The target is the pre-ComX modifying enzyme from Clostridium perfringens, or possibly one domain of it: MYLKDFFNKDIQKILCWNIIIIYKNKQIFNGNINKKNIHTFFMKKEIQSLDIANTVLKIYLKEDDNNEKK

The starting antibody Fv, with its heavy chain (HC) and light chain (LC) each numbered sequentially: VH: EVQLVESGGGVVQPGRSLRLSCAASGFTFSKYHMHWVRQAPGKGLEWVAVIWYDGINKYYADSVKGRFTISRDNSKSTLYLQMNNLRAEDTAVYYCARNELFRLLGVLLNRTNFYYWGQGTLVTVSS VL: QSVLTQPPSVSAAPGQKVTISCSGSSSNIGSSAVSWYQQLPGTAPKLLIYDNDERPSGIPDRFSGSKSGTSATLGITGLQTGDEADYYCGTLDYSLRQSVFGGGTKLTVL

Modelled complex:
Amino acid sequence: MYLKDFFNKDIQKILCWNIIIIYKNKQIFNGNINKKNIHTFFMKKEIQSLDIANTVLKIYLKEDDNNEKK
Amino acid sequence: EVQLVESGGGVVQPGRSLRLSCAASGFTFSKYHMHWVRQAPGKGLEWVAVIWYDGINKYYADSVKGRFTISRDNSKSTLYLQMNNLRAEDTAVYYCARNELFRLLGVLLNRTNFYYWGQGTLVTVSS
Amino acid sequence: QSVLTQPPSVSAAPGQKVTISCSGSSSNIGSSAVSWYQQLPGTAPKLLIYDNDERPSGIPDRFSGSKSGTSATLGITGLQTGDEADYYCGTLDYSLRQSVFGGGTKLTVL
């Protein structure tokens, strides 16, 4: 499931006010579900997992497969 | 069988208090957000309050904020509404209602709709 | 004061079709799934439609729901005298952080 699909389809079905989106162990968004202004780069990422913690929906994005040997 | 049974309604004077209860059975009460919804005689539905499954997050309609307190006891599968400083406009049938659940990516989330309702308890606030 | 606007009443003859509108904003219908409830006289509300257009088990397919932009519509075909009731739309409002209902629509079957 891509983050864009979650926001277009599933987010409307749940009772939740605030979300935290996490990519590479960093919060890339923390705020109200209705006021999401999220860069297209992250919207094209797959969701790795969801979690409910302290009444906030946490969305963990899948890291790039571009973990290249350097 | 899922059941929701409200109690504690009655006739009271303005400025007094009442405590409503909603006894729940037939489901795992602690997984669900619970709501109070009221309906004044001859009027429409008015959402009053929600308490989240864990008993911590609570949200209220502006008309009752500061006067009403929603609470729950998950060990007794019971929802409560403490109504203080009652006004004539609080006269209504009070329903408890349960959110439905939604499973997404292995996580259980509460939906936005109410399939199960109690039959209501009448609160009349009059001089 | 209702955040969601419904017509106060609608009427039609048995066997006909009726629609009931529910008008809101981007903070509610535009962002959250709409549900519809039927309330027969003297009874608790009954869920007819959830997730904008889904029917619970036991609700006949002559009841339908749809949503476009910030407006939702309940459709009822093949009207029966038993459909005479009050109908409410409901959703979340993200600005208020509340559940909200429409003011209700009384359906009369003449």
């Amino acid at each position: 499931m891509y983050l864009k699909d979650f926001f277009n389809k599933d987010i409307q079905k749940i009772l939740c006010w605030n979300i935290i989106i996490i990519y590479k162990n960093k919060q890339i968004f923390n705020g109200n579900i209705n006021k999401k202004n999220i860069h297209t780069f992250f919207m094209k990422k797959e969701i790795q997992s969801l979690d409910i913690a302290n009444t906030v929906l946490k969305i963990y994005l899948k890291e790039d497969d571009n973990n290249e040997k350097k | 069988e899922v059941q929701l049974v409200e109690s504690g309604g009655g006739v009271v004077q303005p400025g007094r208090s009442l405590r409503l209860s909603c006894a729940a059975s037939g489901f795992t009460f602690s997984k669900y957000h619970m709501h109070w919804v009221r309906q004044a005689p001859g009027k429409g539905l008015e959402w009053v309050a929600v308490i989240w499954y864990d008993g911590i997050n609570k949200y209220y309609a502006d008309s009752v904020k500061g006067r009403f307190t929603i609470s729950r006891d998950n060990s007794k599968s019971t929802l409560y509404l403490q109504m203080n400083n009652l006004r004539a406009e609080d006269t209504a049938v009070y329903y408890c209602a349960r959110n439905e659940l939604f499973r997404l990516l292995g996580v259980l989330l509460n939906r936005t709709n109410f399939y199960y309702w109690g039959q209501g308890t009448l609160v009349t606030v009059s001089s | 004061q209702s955040v969601l606007t419904q017509p106060p009443s609608v009427s039609a003859a048995p066997g006909q079709k009726v629609t009931i509108s529910c008008s809101g904003s981007s903070s509610n219908i535009g962002s959250s799934a709409v549900s519809w409830y039927q309330q027969l006289p003297g009874t608790a509300p009954k869920l007819l439609i959830y997730d904008n257009d889904e029917r619970p088990s036991g609700i006949p397919d002559r009841f339908s729901g749809s949503k476009s932009g910030t407006s939702a519509t309940l459709g009822i075909t093949g009207l029966q005298t038993g459909d005479e009731a009050d109908y409410y739309c409901g959703t979340l409002d993200y600005s208020l952080r509340q559940s909200v209902f429409g003011g209700g629509t009384k359906l009369t079957v003449l």

Every structure and binding outcome here is a prediction, with no experiment behind it.

If LC D51E + R97I were made, would binding suffer?

Result: Yes, predicted binding falls sharply. In the parent sequence, Asp51 in CDR-L2 rests against target Lys13, while Arg97 in CDR-L3 lies on target Trp17 and hydrogen-bonds to Asn18. Isoleucine cannot make that side-chain bond, but without a reliable pose, neither substitution can be singled out.

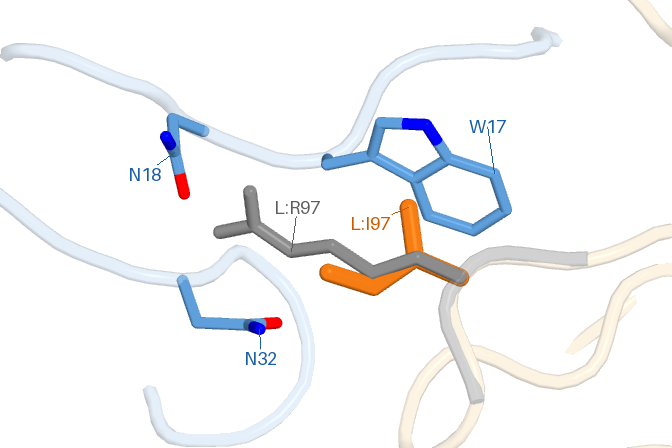
LC R97I overlaid on the parent pose near Trp17, Asn18 and Asn32, with the old side chain gray, the new orange and the target blue. Dashes in these pictures mark polar contacts in a single prediction; a bond that most other predictions lack is treated as absent in the text.

Keep, cut, or indifferent: HC Y59R + N99G?

Result: Cut; modelled binding is far worse, with no dependable pose. Tyr59 in CDR-H2 loses the ring it sets against target Trp17. Asn99 only grazes target Leu15, though glycine could loosen CDR-H3.

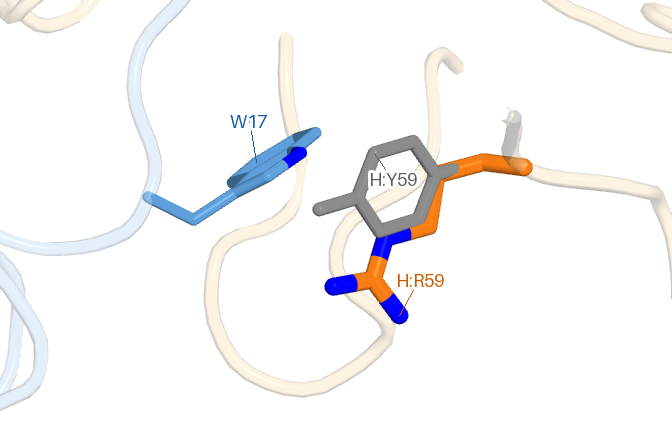
HC Y59R overlaid on the parent pose beside target Trp17.

Is HC R111W + LC D93W worth pursuing?

Result: No, it is expected to bind much worse. HC Arg111 brushes target Lys13 and Leu15, and LC Asp93 brushes Trp17. Two bulky rings may disturb these CDR3 loops, but the pose is too uncertain to tell.

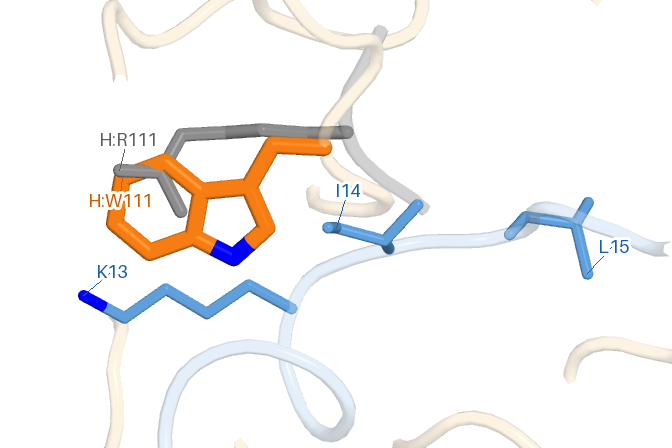
HC R111W near target Lys13, Ile14 and Leu15.

Does HC T112H gain or lose affinity?

Result: It loses predicted affinity heavily, along with any trustworthy pose. Thr112 in CDR-H3 makes a backbone-to-backbone hydrogen bond with target Lys13 and touches Ile14. Histidine's ring may not fit so close to the target.

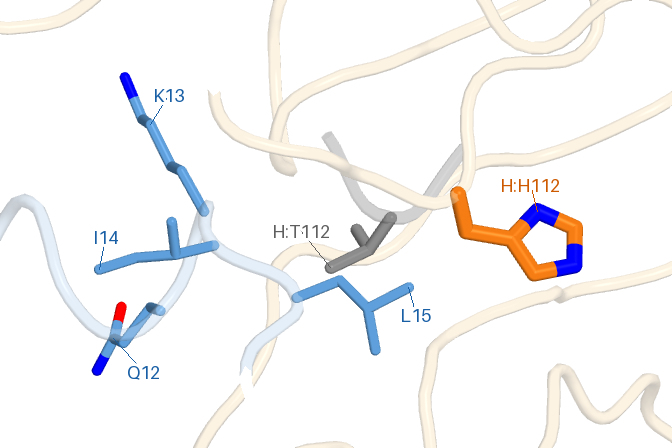
HC T112H alongside target Gln12 through Leu15.

Would LC L92P + Y94R hurt binding?

Result: No, predicted binding improves, and this mutant becomes the parent sequence. In CDR-L3, Pro92 keeps leucine's contacts with target Leu15 and Trp17. Tyr94 lay against target Trp17, Ile33 and Asn34. Arg94 keeps the latter two, hydrogen-bonds to the target backbone at Ile11, Gln12, Ile14 and Cys16, and bonds through its own backbone to Asn32. LC Ser95 also gains a bond to target Asn34. Arginine's long reach and multiple donors suit exposed backbone carbonyls, though the two substitutions share the credit.

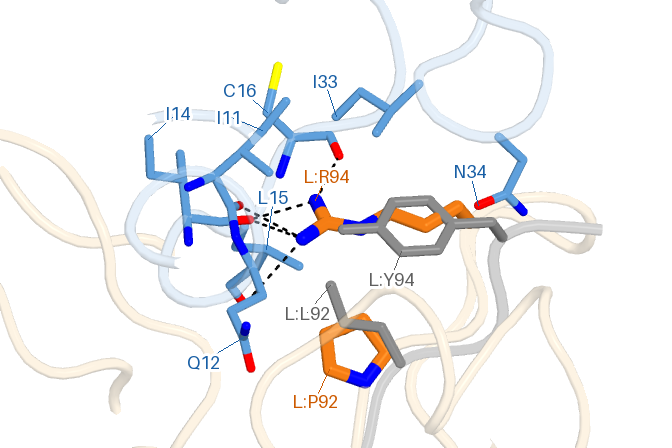
LC L92P + Y94R with target Ile11, Gln12, Ile14 through Cys16, Ile33 and Asn34.

What's the call on HC L105A + LC D51E?

Result: Cut; computed binding drops steeply. Leu105 in CDR-H3 covers target Ile47 and Leu50, whereas alanine reaches only Leu50. Lost hydrophobic contact is a plausible cause, but LC Glu51, although still against target Lys13, may contribute.

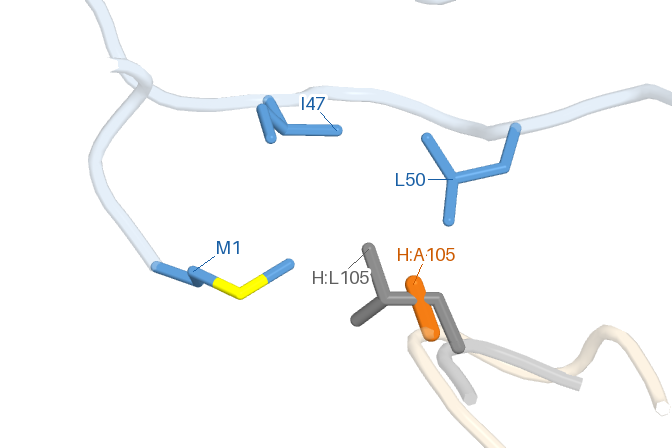
HC L105A near target Met1, Ile47 and Leu50.

Is LC R94N worth taking further?

Result: No, it is predicted to bind worse. Asparagine hydrogen-bonds to target Trp17 and retains the Asn32, Ile33 and Asn34 contacts, but loses arginine's bonds to the backbone from Ile11 to Cys16. LC Pro92 also slips off target Trp17. This single substitution suggests that arginine's reach matters.

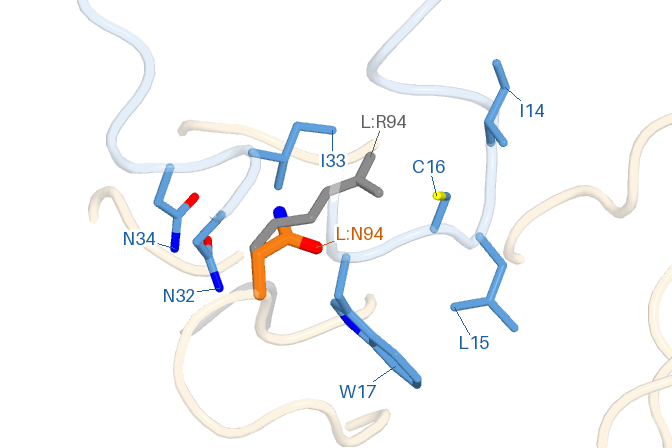
LC R94N among target Ile14 through Trp17 and Asn32 through Asn34.

Does affinity rise or fall with HC F102Y + LC S26L?

Result: Neither; predicted affinity holds about level, so the parent sequence stays. In CDR-H3, Tyr102 keeps phenylalanine's contacts with target Lys13 and Ile14 and adds a hydrogen bond to Asp10, perhaps merely replacing one to water. LC Leu26, like serine, scarcely meets target Asn34.

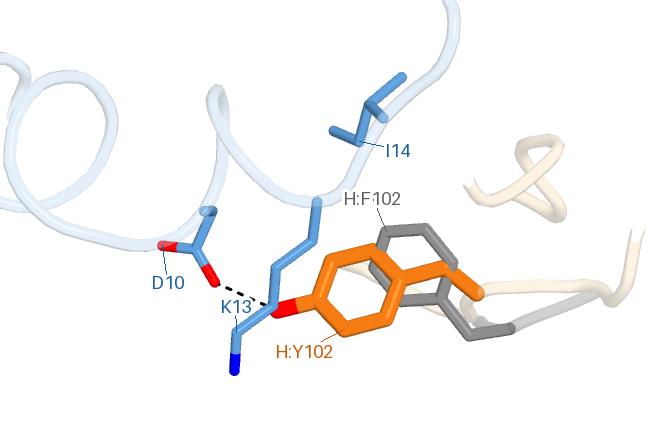
HC F102Y with target Asp10, Lys13 and Ile14.

Would binding suffer with LC A33N + R97W?

Result: Yes, badly, and the prediction yields no convincing pose. Ala33 in CDR-L1 sits against target Gln12, their backbones hydrogen-bonded, while Arg97 rests on target Trp17. Either larger replacement could crowd its site.

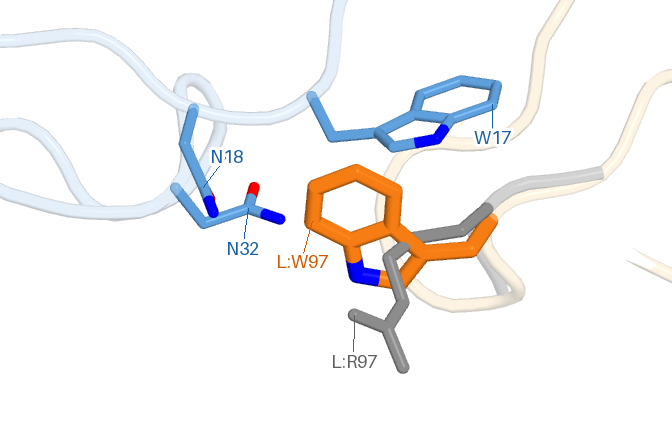
LC R97W overlaid on the parent pose near target Trp17, Asn18 and Asn32.

Keep, cut, or indifferent: LC S27I + S31Y?

Result: Cut; expected binding is far weaker and the pose unresolved. Both CDR-L1 serines skim target Asn34, and Ser31 also skims Gln12. Such light contacts don't explain the loss, though added bulk might.

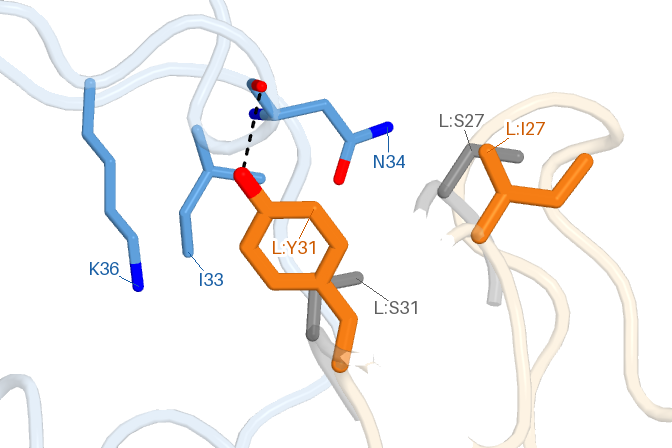
LC S27I + S31Y near target Ile33, Asn34 and Lys36.

Is LC S99W worth pursuing?

Result: Not for binding, which is essentially unchanged in the prediction. Neither side chain at this CDR-L3 position makes lasting contact with the target. HC Thr112 picks up target Leu15, but the parent sequence stands.

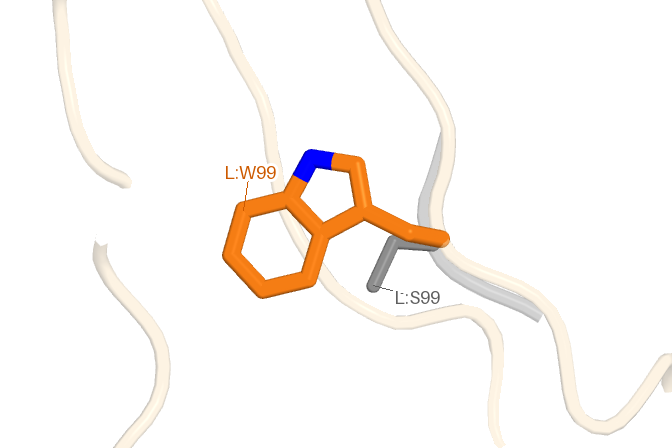
LC S99W, with no target residue close enough to draw.

Does HC L104I + LC S32Y gain or lose affinity?

Result: Neither; computed affinity barely moves, and the pair is left behind. HC Ile104 keeps target Phe6 and Asp10 but trades Leu50 for Met1. Where LC Ser32 grazed target Gln12, tyrosine bonds to the Cys16 backbone and meets Trp17 and Ile33. Meanwhile, LC Arg94 loses its bond to target Ile11, so gains and losses may cancel.

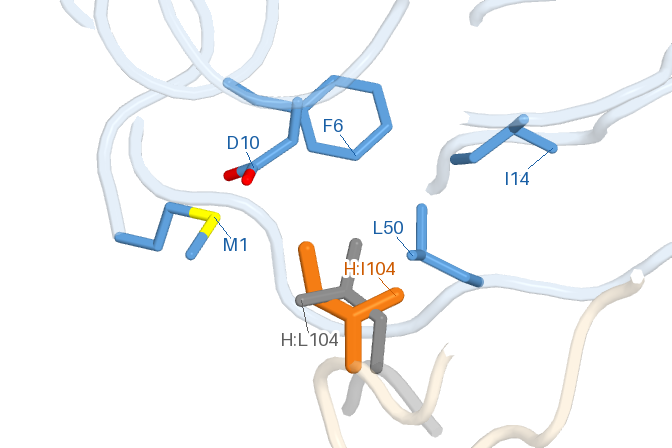
HC L104I among target Met1, Phe6, Asp10, Ile14 and Leu50.

If LC D51L + D93I were made, would binding suffer?

Result: Yes, modelled binding collapses, leaving no reliable pose. Two acidic side chains turn hydrophobic, one beside target Lys13 and one at the edge of Trp17. Losing charge attraction to the lysine could matter, though it isn't tested alone.

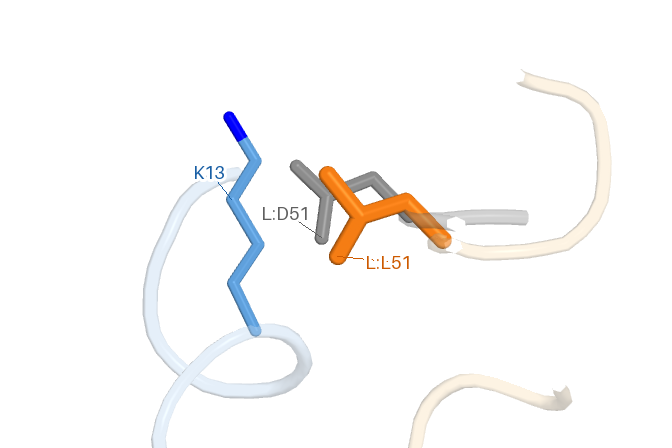
LC D51L beside target Lys13.

What's the call on LC N52H + R97V?

Result: Cut; predicted binding is much worse. Asn52 in CDR-L2 hydrogen-bonds to target Gln12, which histidine hardly reaches. Val97 still touches target Trp17, but lacks arginine's length and charge. Either change could be responsible.

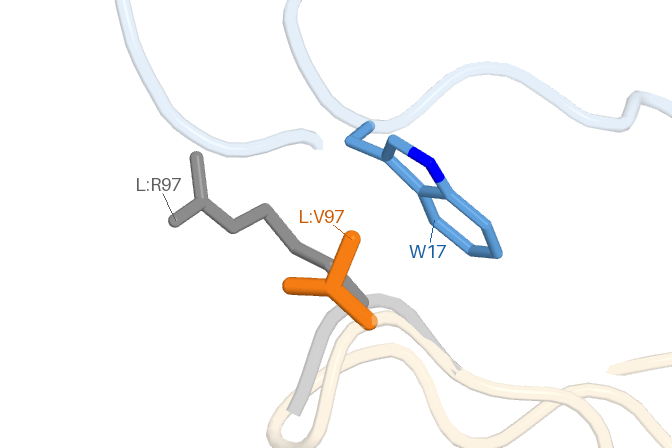
LC R97V beside target Trp17.

Is HC F102Q + LC D93P worth taking further?

Result: No, it is expected to bind far worse, and its pose is uncertain. Glutamine removes the HC ring lying against target Lys13 and Ile14. LC Asp93 barely meets target Trp17, but a second consecutive proline could reshape CDR-L3.

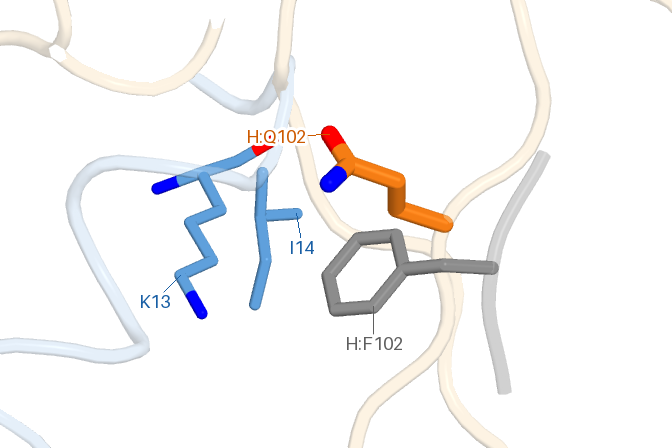
HC F102Q overlaid on the parent pose near target Lys13 and Ile14.

Does affinity rise or fall with HC T112V?

Result: Neither; predicted affinity is about the same, so threonine stays. It touches target Lys13 in the current parent sequence, while valine adds Ile14, Leu15 and the backbone bond to Lys13. Given histidine's result, compact shape seems to matter more here than the hydroxyl.

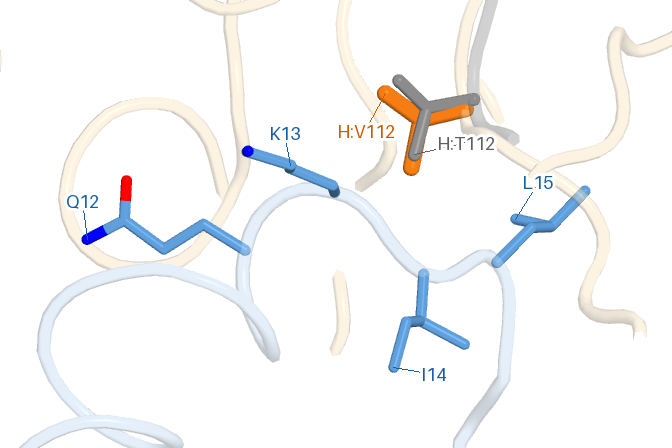
HC T112V alongside target Gln12 through Leu15.

Would HC H33D hurt binding?

Result: No, computed binding holds steady, and the parent sequence is retained. His33 in CDR-H1 leans on target Leu15, while aspartate makes no persistent contact. HC Asn110 now touches that leucine, possibly compensating.

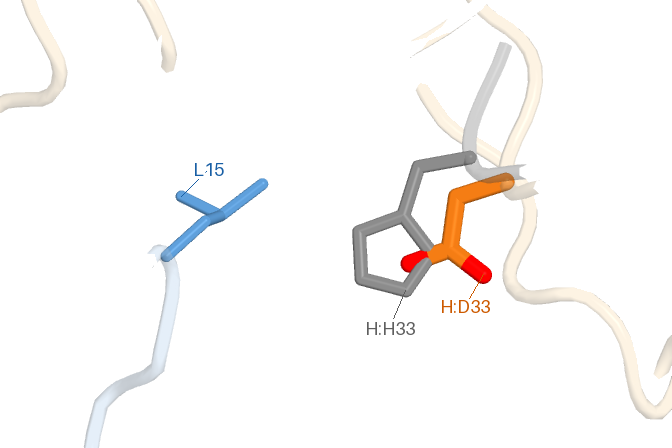
HC H33D near target Leu15.

Keep, cut, or indifferent: HC H33V?

Result: Keep; predicted binding improves. Valine only grazes target Leu15, but nearby HC Trp52 leaves target Cys16, settles against Leu15 and Asn54, and hydrogen-bonds to the Asn54 backbone. The benefit appears indirect. Since aspartate brings no gain, the tryptophan may need a neighbor that is both small and nonpolar.

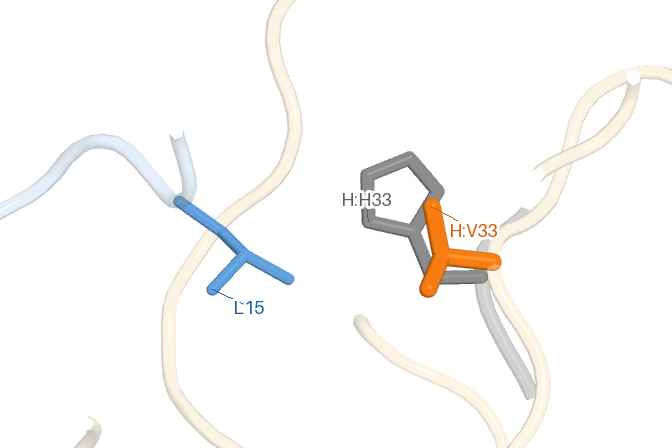
HC H33V near target Leu15.

The best design combines HC H33V with LC L92P + Y94R and is predicted to bind far better than the start, with a confidently modelled interface: VH: EVQLVESGGGVVQPGRSLRLSCAASGFTFSKYVMHWVRQAPGKGLEWVAVIWYDGINKYYADSVKGRFTISRDNSKSTLYLQMNNLRAEDTAVYYCARNELFRLLGVLLNRTNFYYWGQGTLVTVSS VL: QSVLTQPPSVSAAPGQKVTISCSGSSSNIGSSAVSWYQQLPGTAPKLLIYDNDERPSGIPDRFSGSKSGTSATLGITGLQTGDEADYYCGTPDRSLRQSVFGGGTKLTVL

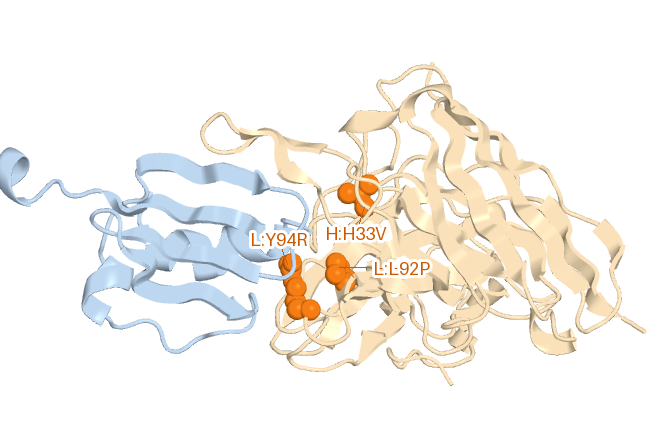
The final complex, with the target pale blue, the binder pale orange and the changed side chains as orange spheres.

For this target, the predictions favor a binder that grips the stretch from Ile11 to Trp17. LC 94 wants a long hydrogen-bond donor, arginine, to reach that backbone. LC Ala33, Asn52 and Lys67 hold target Gln12, and LC Asp51 meets Lys13. HC Trp52 and Tyr59 join LC Pro92 and Arg97 around target Leu15 and Trp17, helped by a small nonpolar residue at HC 33.

In CDR-H3, the modelled interface favors an aromatic ring at HC 102, a compact side chain at HC 112, and aliphatic residues at HC 104, 105, 107 and 109 to cover target Phe6, Ile14, Ile47, Leu50 and Ile52.

The predictions argue against histidine at HC 112 and asparagine at LC 94. They also urge caution with LC Asp51, Asp93 and Arg97: every mutant altering one fares far worse, though always with a second substitution present. Extra contacts alone often leave predicted binding unchanged.